# Minibinder design review: DUF4265 domain-containing protein

The target was a DUF4265 domain-containing protein from the Bacteroidota/Chlorobiota group.

Target sequence: MKYGIALKRFDTNINFPEEGLTVSCEVEALGDSKFKLLEHPICATQAKYGDVILADYESENKLKFLQVVVASEFEILDFILSKEISESENFKKLLNSLTEKDVFWQQDFGGIFCFCVKPNQVEKTKQFIQSALD

Starting binder sequence: MEEFVKSFPEETQKKILRAMKRAKDKFNEIKENHIGLGPEELGDILAEFVLNMLRTPNGLGEVAERYKELMESMPSSEFQKELKAFLEKVN

Computed backbone of the complex, before any changes:
């Protein structure tokens, strides 16, 4: 068991006080009150997947967002997909292909998918997703 | 839905309206990228999205559970109609 290593990457809640929002998010602790977002904080507007943020602990499982210190280059592509499509063989193949290419994606609230892509991959990824949904 | 929201203290009402506005705005932002969804299924997803937005922020857990009870107390088409009408009033 390597639980000591797991403390560097962990699930937590991030409070965005200016937005009145607290969002669950996996993070990587970088030291000096800095955290890299390993998931996209859904509905937050001040930070996104891959950002390095400055934050203080409000409690053991809660961070208070202060600011972004290093903005990531990722673009966030959001989709709402039916259960029929999200469970289809074509869509499952698409998700596996993205995972193999190290393209981060996440599913929220059942039918909402976020794809986090580099700027030069945005149009290709949009076309790829659309072809698997047709 | 208006009566549901007004059943809470005024400060709680403000938090509910903020959460609902956030849900409305995000849902509208991404709905042009929906595929394979009819109006009823899209409405169900919106209702569930609002529920989750109420569960996530700042101490609205009791509100979220009572919202879920209201949602389950009537046919989904009726709930969707009332929710959509109320959300149009939310700035």
């Amino acid at each position: 068991m390597k639980y000591g290593i797991a403390l560097k990457r962990f699930d937590t809640n991030i409070n965005f006080p200016e937005e009145g929002l607290t969002v669950s998010c996996e993070v990587e602790a970088l030291g000096d009150s800095k955290f890299k977002l390993l998931e996209h904080p859904i509905c937050a507007t001040q930070a996104k997947y891959g950002d390095v943020i400055l934050a203080d602990y409000e409690s053991e499982n809660k961070l208070k967002f202060l600011q972004v210190v290093v903005a990531s280059e990722f673009e966030i592509l959001d989709f709402i997909l039916s259960k029929e499509i999200s469970e289809s063989e074509n869509f499952k193949k698409l998700l596996n292909s993205l995972t193999e290419k190290d393209v981060f994606w996440q599913q929220d609230f059942g039918g909402i998918f976020c794809f986090c892509v580099k700027p030069n991959q945005v149009e290709k990824t949009k076309q790829f997703i659309q072809s698997a949904l047709d | 839905m208006e009566e549901f929201v007004k059943s809470f203290p005024e400060e709680t009402q403000k938090k509910i309206l903020r959460a609902m506005k956030r849900a409305k705005d995000k849902f509208n932002e991404i709905k042009e990228n929906h595929i394979g969804l009819g109006p009823e299924e899209l409405g169900d997803i919106l209702a569930e999205f609002v529920l989750n937005m109420l569960r996530t922020p700042n101490g609205l857990g009791e509100v979220a559970e009572r919202y879920k009870e209201l949602m389950e107390s009537m046919p989904s088409s009726e709930f969707q109609k009332e929710l959509k009408a109320f959300l149009e009033k939310v700035n």

All structures and binding changes described here were computed, not measured.

## Trial 1: Asn33Leu

Binder loop residue Asn33 hydrogen-bonded to the backbone of target Asp78, lay against Phe79 and paired backbones with Ile80. All told, the Asn33Leu variant was predicted to bind more weakly and was dropped. It could not be placed reliably on the target, though leucine's inability to form side-chain hydrogen bonds may have mattered.

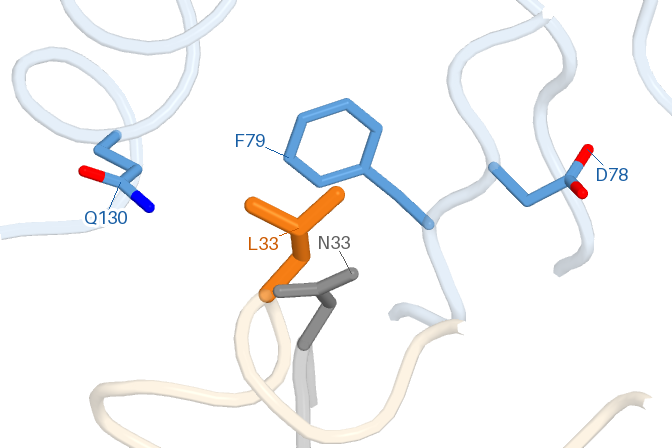
Asn33Leu near target Asp78, Phe79 and Gln130, with the old side chain gray, the new orange and target residues blue. These views use one predicted model apiece and draw its polar contacts as dashes; the text counts only contacts that most of the models share.

## Trial 2: Arg18Pro + Arg22Phe + His34Tyr

In binder helix 2, Arg18 grazed target Glu19 and Gly20, while Arg22 contacted Glu19 and Leu21. The binder's His34 rested on target Ile80. These substitutions decreased predicted affinity and were discarded. No reliable complex emerged; proline may have disturbed the helix, but was not tested alone.

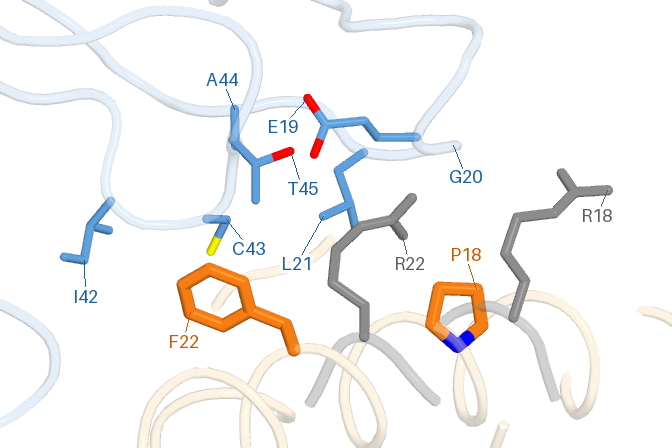
Arg22Phe and Arg18Pro, with target Glu19, Gly20 and Leu21.

## Trial 3: Pro57Ser

Pro57, in the loop after binder helix 3, brushed target Leu21 and Thr22. I judged Pro57Ser a large predicted win, and it became the parent sequence. Serine itself made little contact, but neighboring Thr56 gained packing against target Leu21 and a backbone hydrogen bond with Thr22, while some packing elsewhere was lost. Removing the rigid proline ring probably let this segment settle along the target strand.

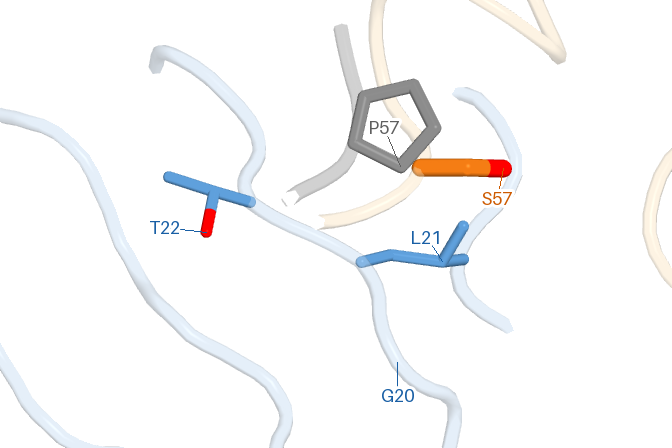
Pro57Ser beside target Gly20, Leu21 and Thr22.

## Trial 4: Phe27Trp + Ser57Pro

Binder Phe27, in helix 2, leaned on target Ile80, and Ser57 skimmed Gly20 and Leu21. The pair seemed to diminish modelled affinity sharply and was not kept. Trp27 still met target Ile80, but binder Thr56 lost its recent contacts and Asn58 its hydrogen bond to target Asn15, suggesting that proline was the main problem.

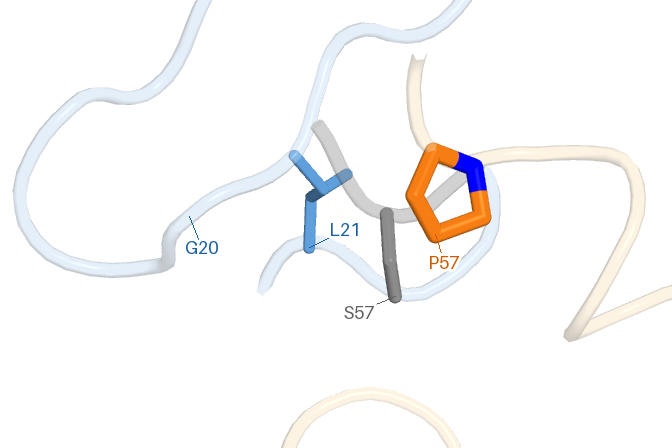
Ser57Pro beside target Gly20 and Leu21.

## Trial 5: Ile30Leu + Glu48Lys + Phe49Leu

Binder Ile30 touched target Asp78 and Ile80. From helix 3, Glu48 and Phe49 met target Phe109, with Phe49 also reaching Ile112. The variant roughly kept its predicted affinity, and the parent sequence stayed. Lys48 made little contact, and Leu49 lost target Ile112 as Leu30 gained it, a possible compensation.

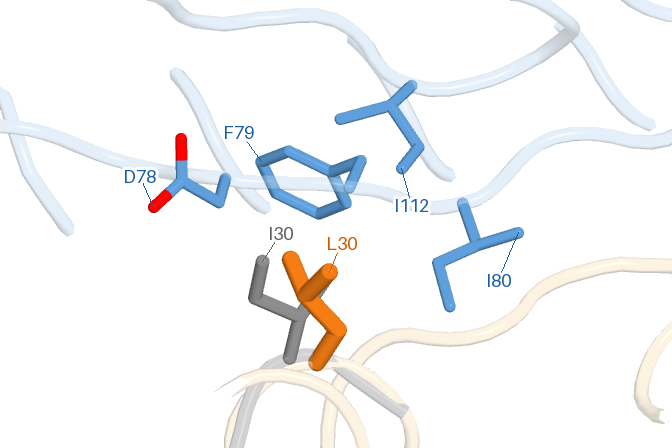
Ile30Leu among target Asp78, Phe79, Ile80 and Ile112.

## Trial 6: Glu41Ser + Ser57Gln + Asn58Tyr

Binder Glu41 and Ser57 made only light contacts, whereas loop residue Asn58 hydrogen-bonded to target Asn15, Gly20 and Thr22. The predicted call was greatly reduced binding, so the set was dropped. Ser41 had no steady contact, and Gln57 and Tyr58 only grazed the target. Replacing a compact amide with a bulky ring likely cost the hydrogen-bond network.

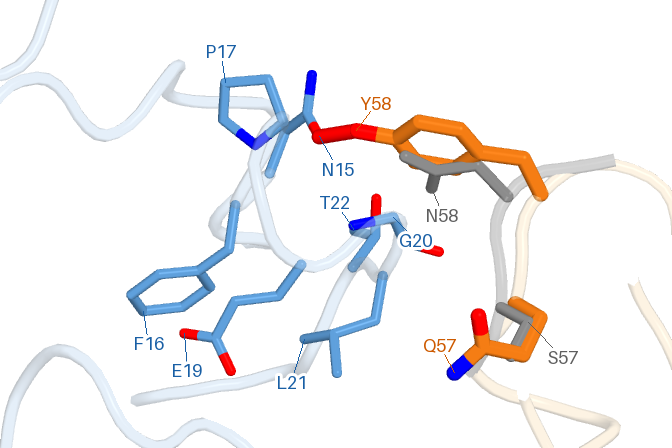
Asn58Tyr and Ser57Gln near target Asn15, Gly20, Leu21 and Thr22.

## Trial 7: Lys31Ala + Ile45Met

Binder Lys31 brushed target Ile80, while Ile45, in helix 3, sat against Ile80 and Ile112. All told, the variant was predicted to bind about as before and was not adopted. Ala31 remained peripheral, and Met45 covered target Ile80, Leu81 and Gly111, apparently an even exchange of packing.

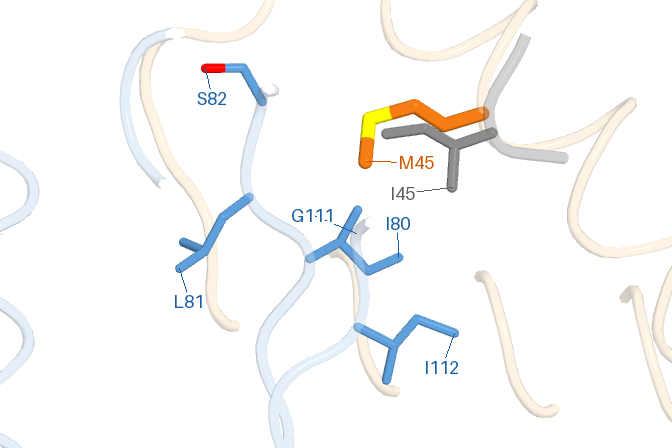
Ile45Met near target Ile80, Leu81, Gly111 and Ile112.

## Trial 8: Arg18Asn + Leu37Phe + Asn58Asp

Binder Arg18 bonded to the target's Glu18 backbone, Leu37 lay along target Ile80 to Ser82, and Asn58 held its polar network. The change decreased computed affinity and was rejected. Phe37 retained the packing, but Asn18 disengaged. Asp58 lost only the bond to the target's Thr22 backbone, plausibly because a carboxylate cannot donate hydrogen bonds. Either loss could have contributed.

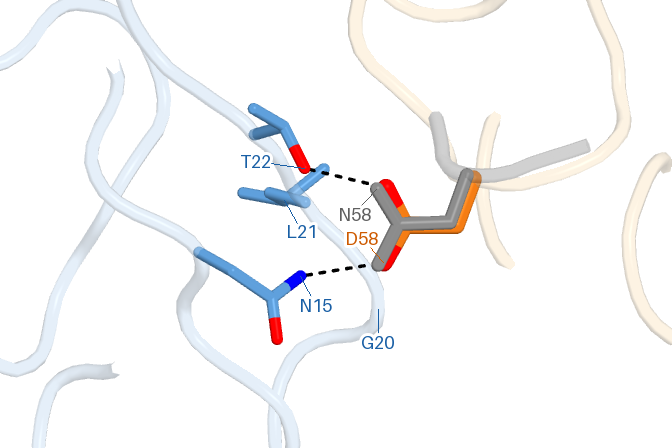
Asn58Asp with target Asn15, Gly20, Leu21 and Thr22.

## Trial 9: His34Arg + Thr56Met

Binder His34 skimmed target Ile80; Thr56, ending helix 3, touched target Leu21 and paired backbones with Thr22. I rated the pair a predicted winner, and it became the parent sequence. Arg34 stayed marginal, while Met56 kept the backbone bond and reached target Val23, Cys43 and Phe109. Covering that hydrophobic patch was the likelier cause, though neither substitution was isolated.

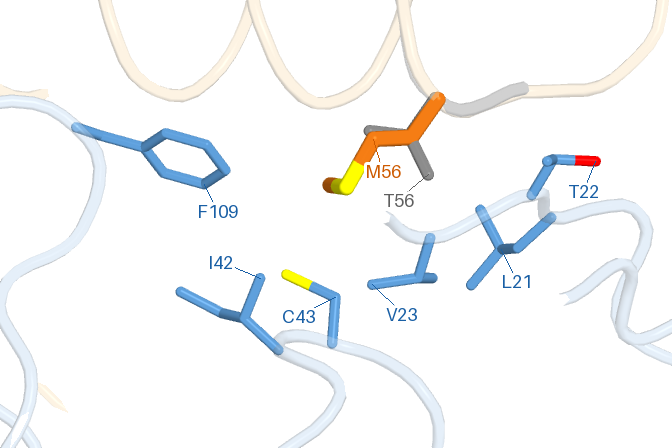
Thr56Met with target Thr22, Val23, Cys43 and Phe109.

## Trial 10: Phe49Leu + Met56Leu

Binder Phe49 and Met56 shared target Cys43 and Phe109. Two leucines seemed to leave predicted affinity intact, and the parent sequence stood. Leu49 held only Phe109, while Leu56 kept the backbone bond and met target Ile42 and Cys43. The patch apparently accepted different hydrophobic shapes, although a new salt bridge from binder Arg22 to target Glu19 may have compensated.

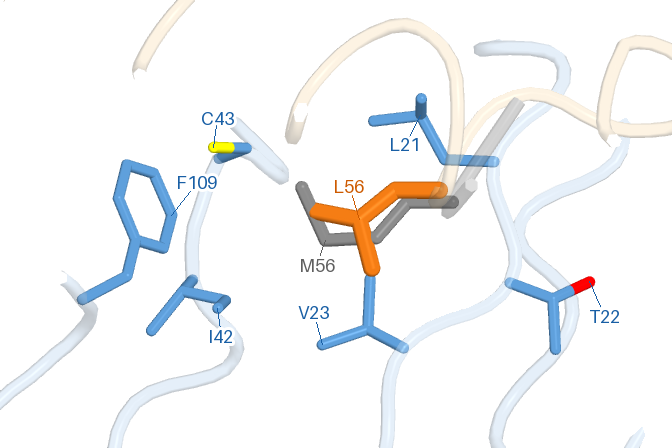
Met56Leu with target Thr22, Ile42 and Cys43.

## Trial 11: Asn33Tyr + Arg34Met

Binder Asn33 bonded to the target's Asp78 backbone, and Arg34 scarcely reached Ile80. The variant lost much predicted affinity and was discarded. Tyr33 preserved contacts with target Phe79 and Ile80, and Met34 settled on Ile80, but the Asp78 bond vanished. Extra packing apparently could not replace it.

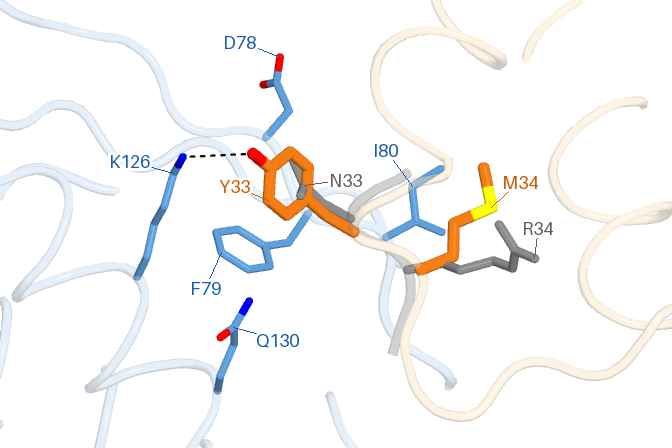
Asn33Tyr and Arg34Met near target Asp78, Phe79 and Ile80.

## Trial 12: Arg18His + Glu41Leu + Phe49Met

Binder Arg18 bonded to the target backbone at Glu18 and Glu19, and Glu41 did so at Lys83; Phe49 covered target Cys43, Phe109 and Ile112. The prediction was much weaker binding, and nothing was retained. His18 and Leu41 lost steady contact, Met49 kept only target Ile112, and binder Ile35 lost its backbone bond with target Ser82. These losses probably accumulated.

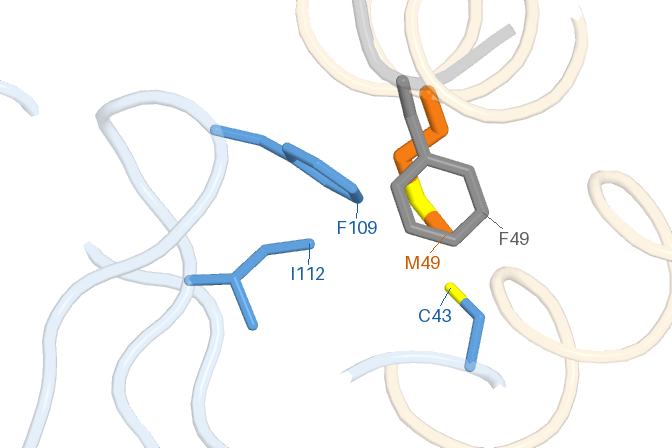
Phe49Met near target Cys43, Phe109 and Ile112.

## Trial 13: Leu37Val + Met53Val + Ser76Lys

Binder loop residue Leu37 lined target Ile80 to Ser82, Met53 touched target Cys43, and Ser76, in helix 5, had no steady contact. I counted this a predicted win, and it became the parent sequence. Val37 kept the same partners, Val53 largely withdrew and Lys76 remained unengaged. Binder Met56 gained target Ile42, but the contacts did not clearly explain the improvement.

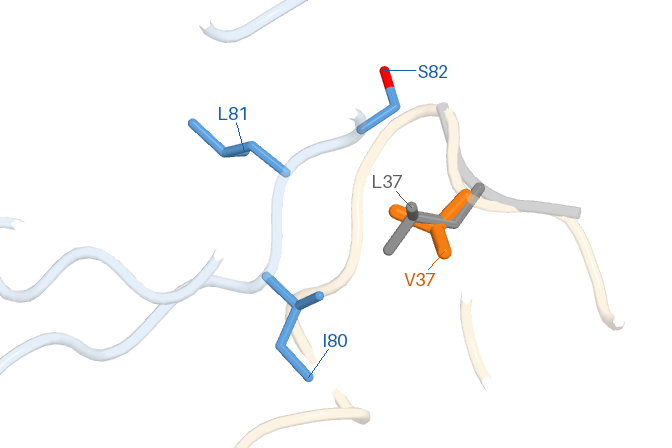
Leu37Val along target Ile80, Leu81 and Ser82.

## Trial 14: Arg22Asn + Asn33Trp + Asn58Ser

Binder Arg22 formed a salt bridge with target Glu19, while Asn33 and Asn58 anchored their loops through hydrogen bonds. The substitutions seemed to diminish modelled affinity and were dropped. Asn22 lost the bridge, Trp33 the bond to target Asp78, and Ser58 those to target Asn15 and Thr22. Any of these polar losses could have been responsible.

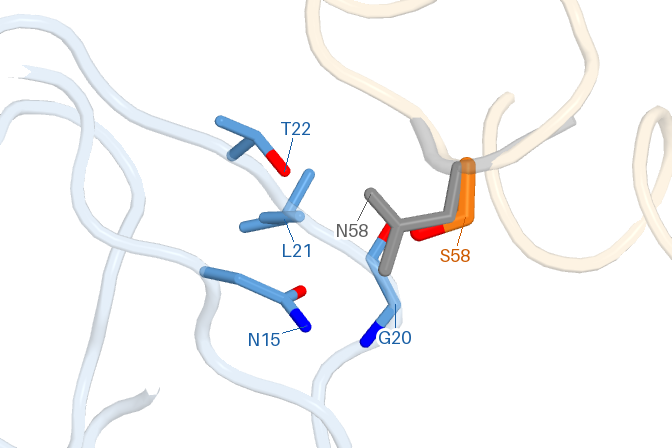
Asn58Ser near target Asn15, Gly20 and Thr22.

## Trial 15: Glu11Lys + Arg18Lys + Lys89Glu

Binder Glu11 and Lys89 had no steady contacts; Arg18 bonded to the backbone of target Glu18 and Glu19. The variant kept about the same predicted affinity and was not adopted. Lys18 only brushed target Glu18, so positive charge near these acidic residues may have mattered more than specific bonds.

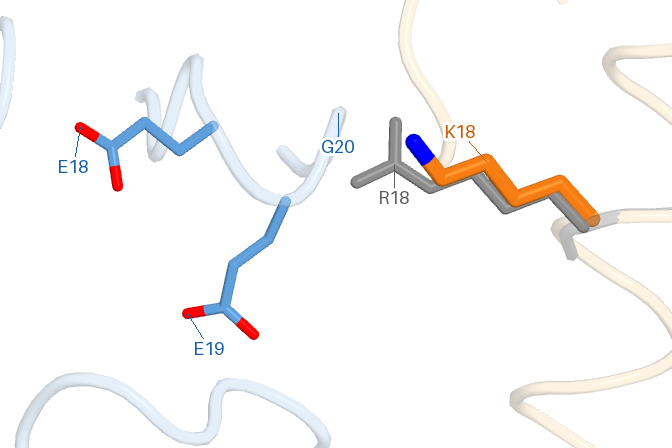
Arg18Lys near target Glu18, Glu19 and Gly20.

## Trial 16: Arg22Lys + Arg34Gln

Binder Arg22 engaged target Glu19 and Leu21, and Arg34 grazed Ile80. The predicted call was essentially unchanged binding, leaving the parent sequence in place. Gln34 stayed peripheral. Lys22 lost the salt bridge and Leu21 contact but still bonded to the target's Glu19 backbone, which perhaps sufficed.

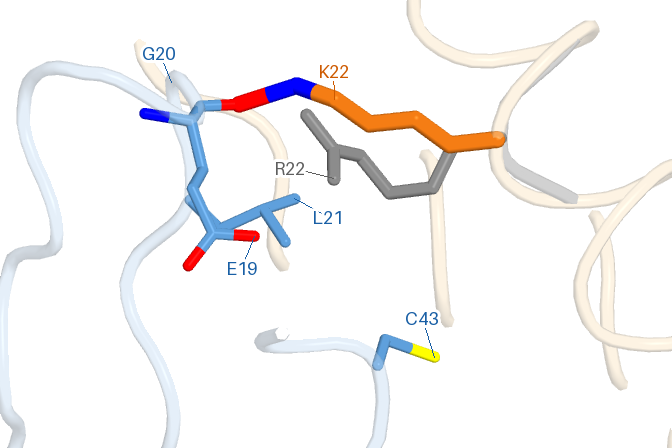
Arg22Lys near target Glu19, Gly20 and Leu21.

## Trial 17: Arg18Met + Leu42Arg

Binder Arg18 held target Glu18 and Glu19, while Leu42, in helix 3, lightly touched Ile80. All told, the variant was predicted to bind more weakly and was rejected. Neither new residue made steady contact, and binder Ile35 lost target Phe79. Removing positive charge near the acidic pair, or adding it near hydrophobic packing, could have explained this.

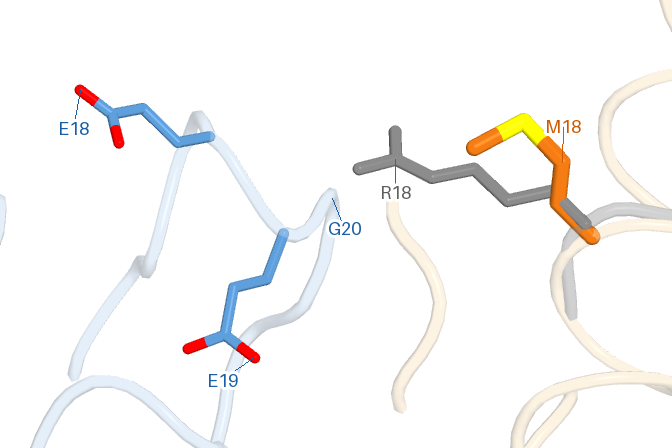
Arg18Met near target Glu18, Glu19 and Gly20.

## What the predictions favored

The best design came from trial 13 and carried Leu37Val + Met53Val + Ser76Lys on top of Pro57Ser and His34Arg + Thr56Met. It was predicted to bind far better than the start, with a confidently modelled interface.

Final binder sequence: MEEFVKSFPEETQKKILRAMKRAKDKFNEIKENRIGVGPEELGDILAEFVLNVLRMSNGLGEVAERYKELMESMPKSEFQKELKAFLEKVN

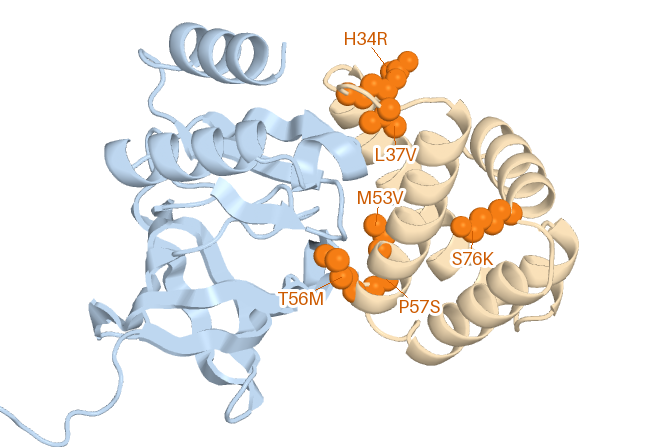
The final complex, with the target pale blue, the binder pale orange and side chains differing from the start as orange spheres.

The predictions favored backbone pairing along two target segments: binder Asn33 and Ile35 with target Ile80 and Ser82, and binder Met56 and Asn58 with target Thr22 and Gly20. Both asparagines added side-chain hydrogen bonds, and every variant replacing either fared worse, although only Asn33 was changed alone.

Hydrophobic side chains suited binder positions 27, 30, 37 and 45 around target Ile80, and positions 49 and 56 around target Cys43 and Phe109, with some latitude in shape. Arginine or lysine suited binder positions 18 and 22, facing target Glu18 and Glu19.

The clearest thing to avoid was proline at binder position 57, followed by loss of either loop asparagine. Uncharged residues at binder position 18 and replacements of Glu41 also looked unfavorable, though that evidence came only from combined substitutions.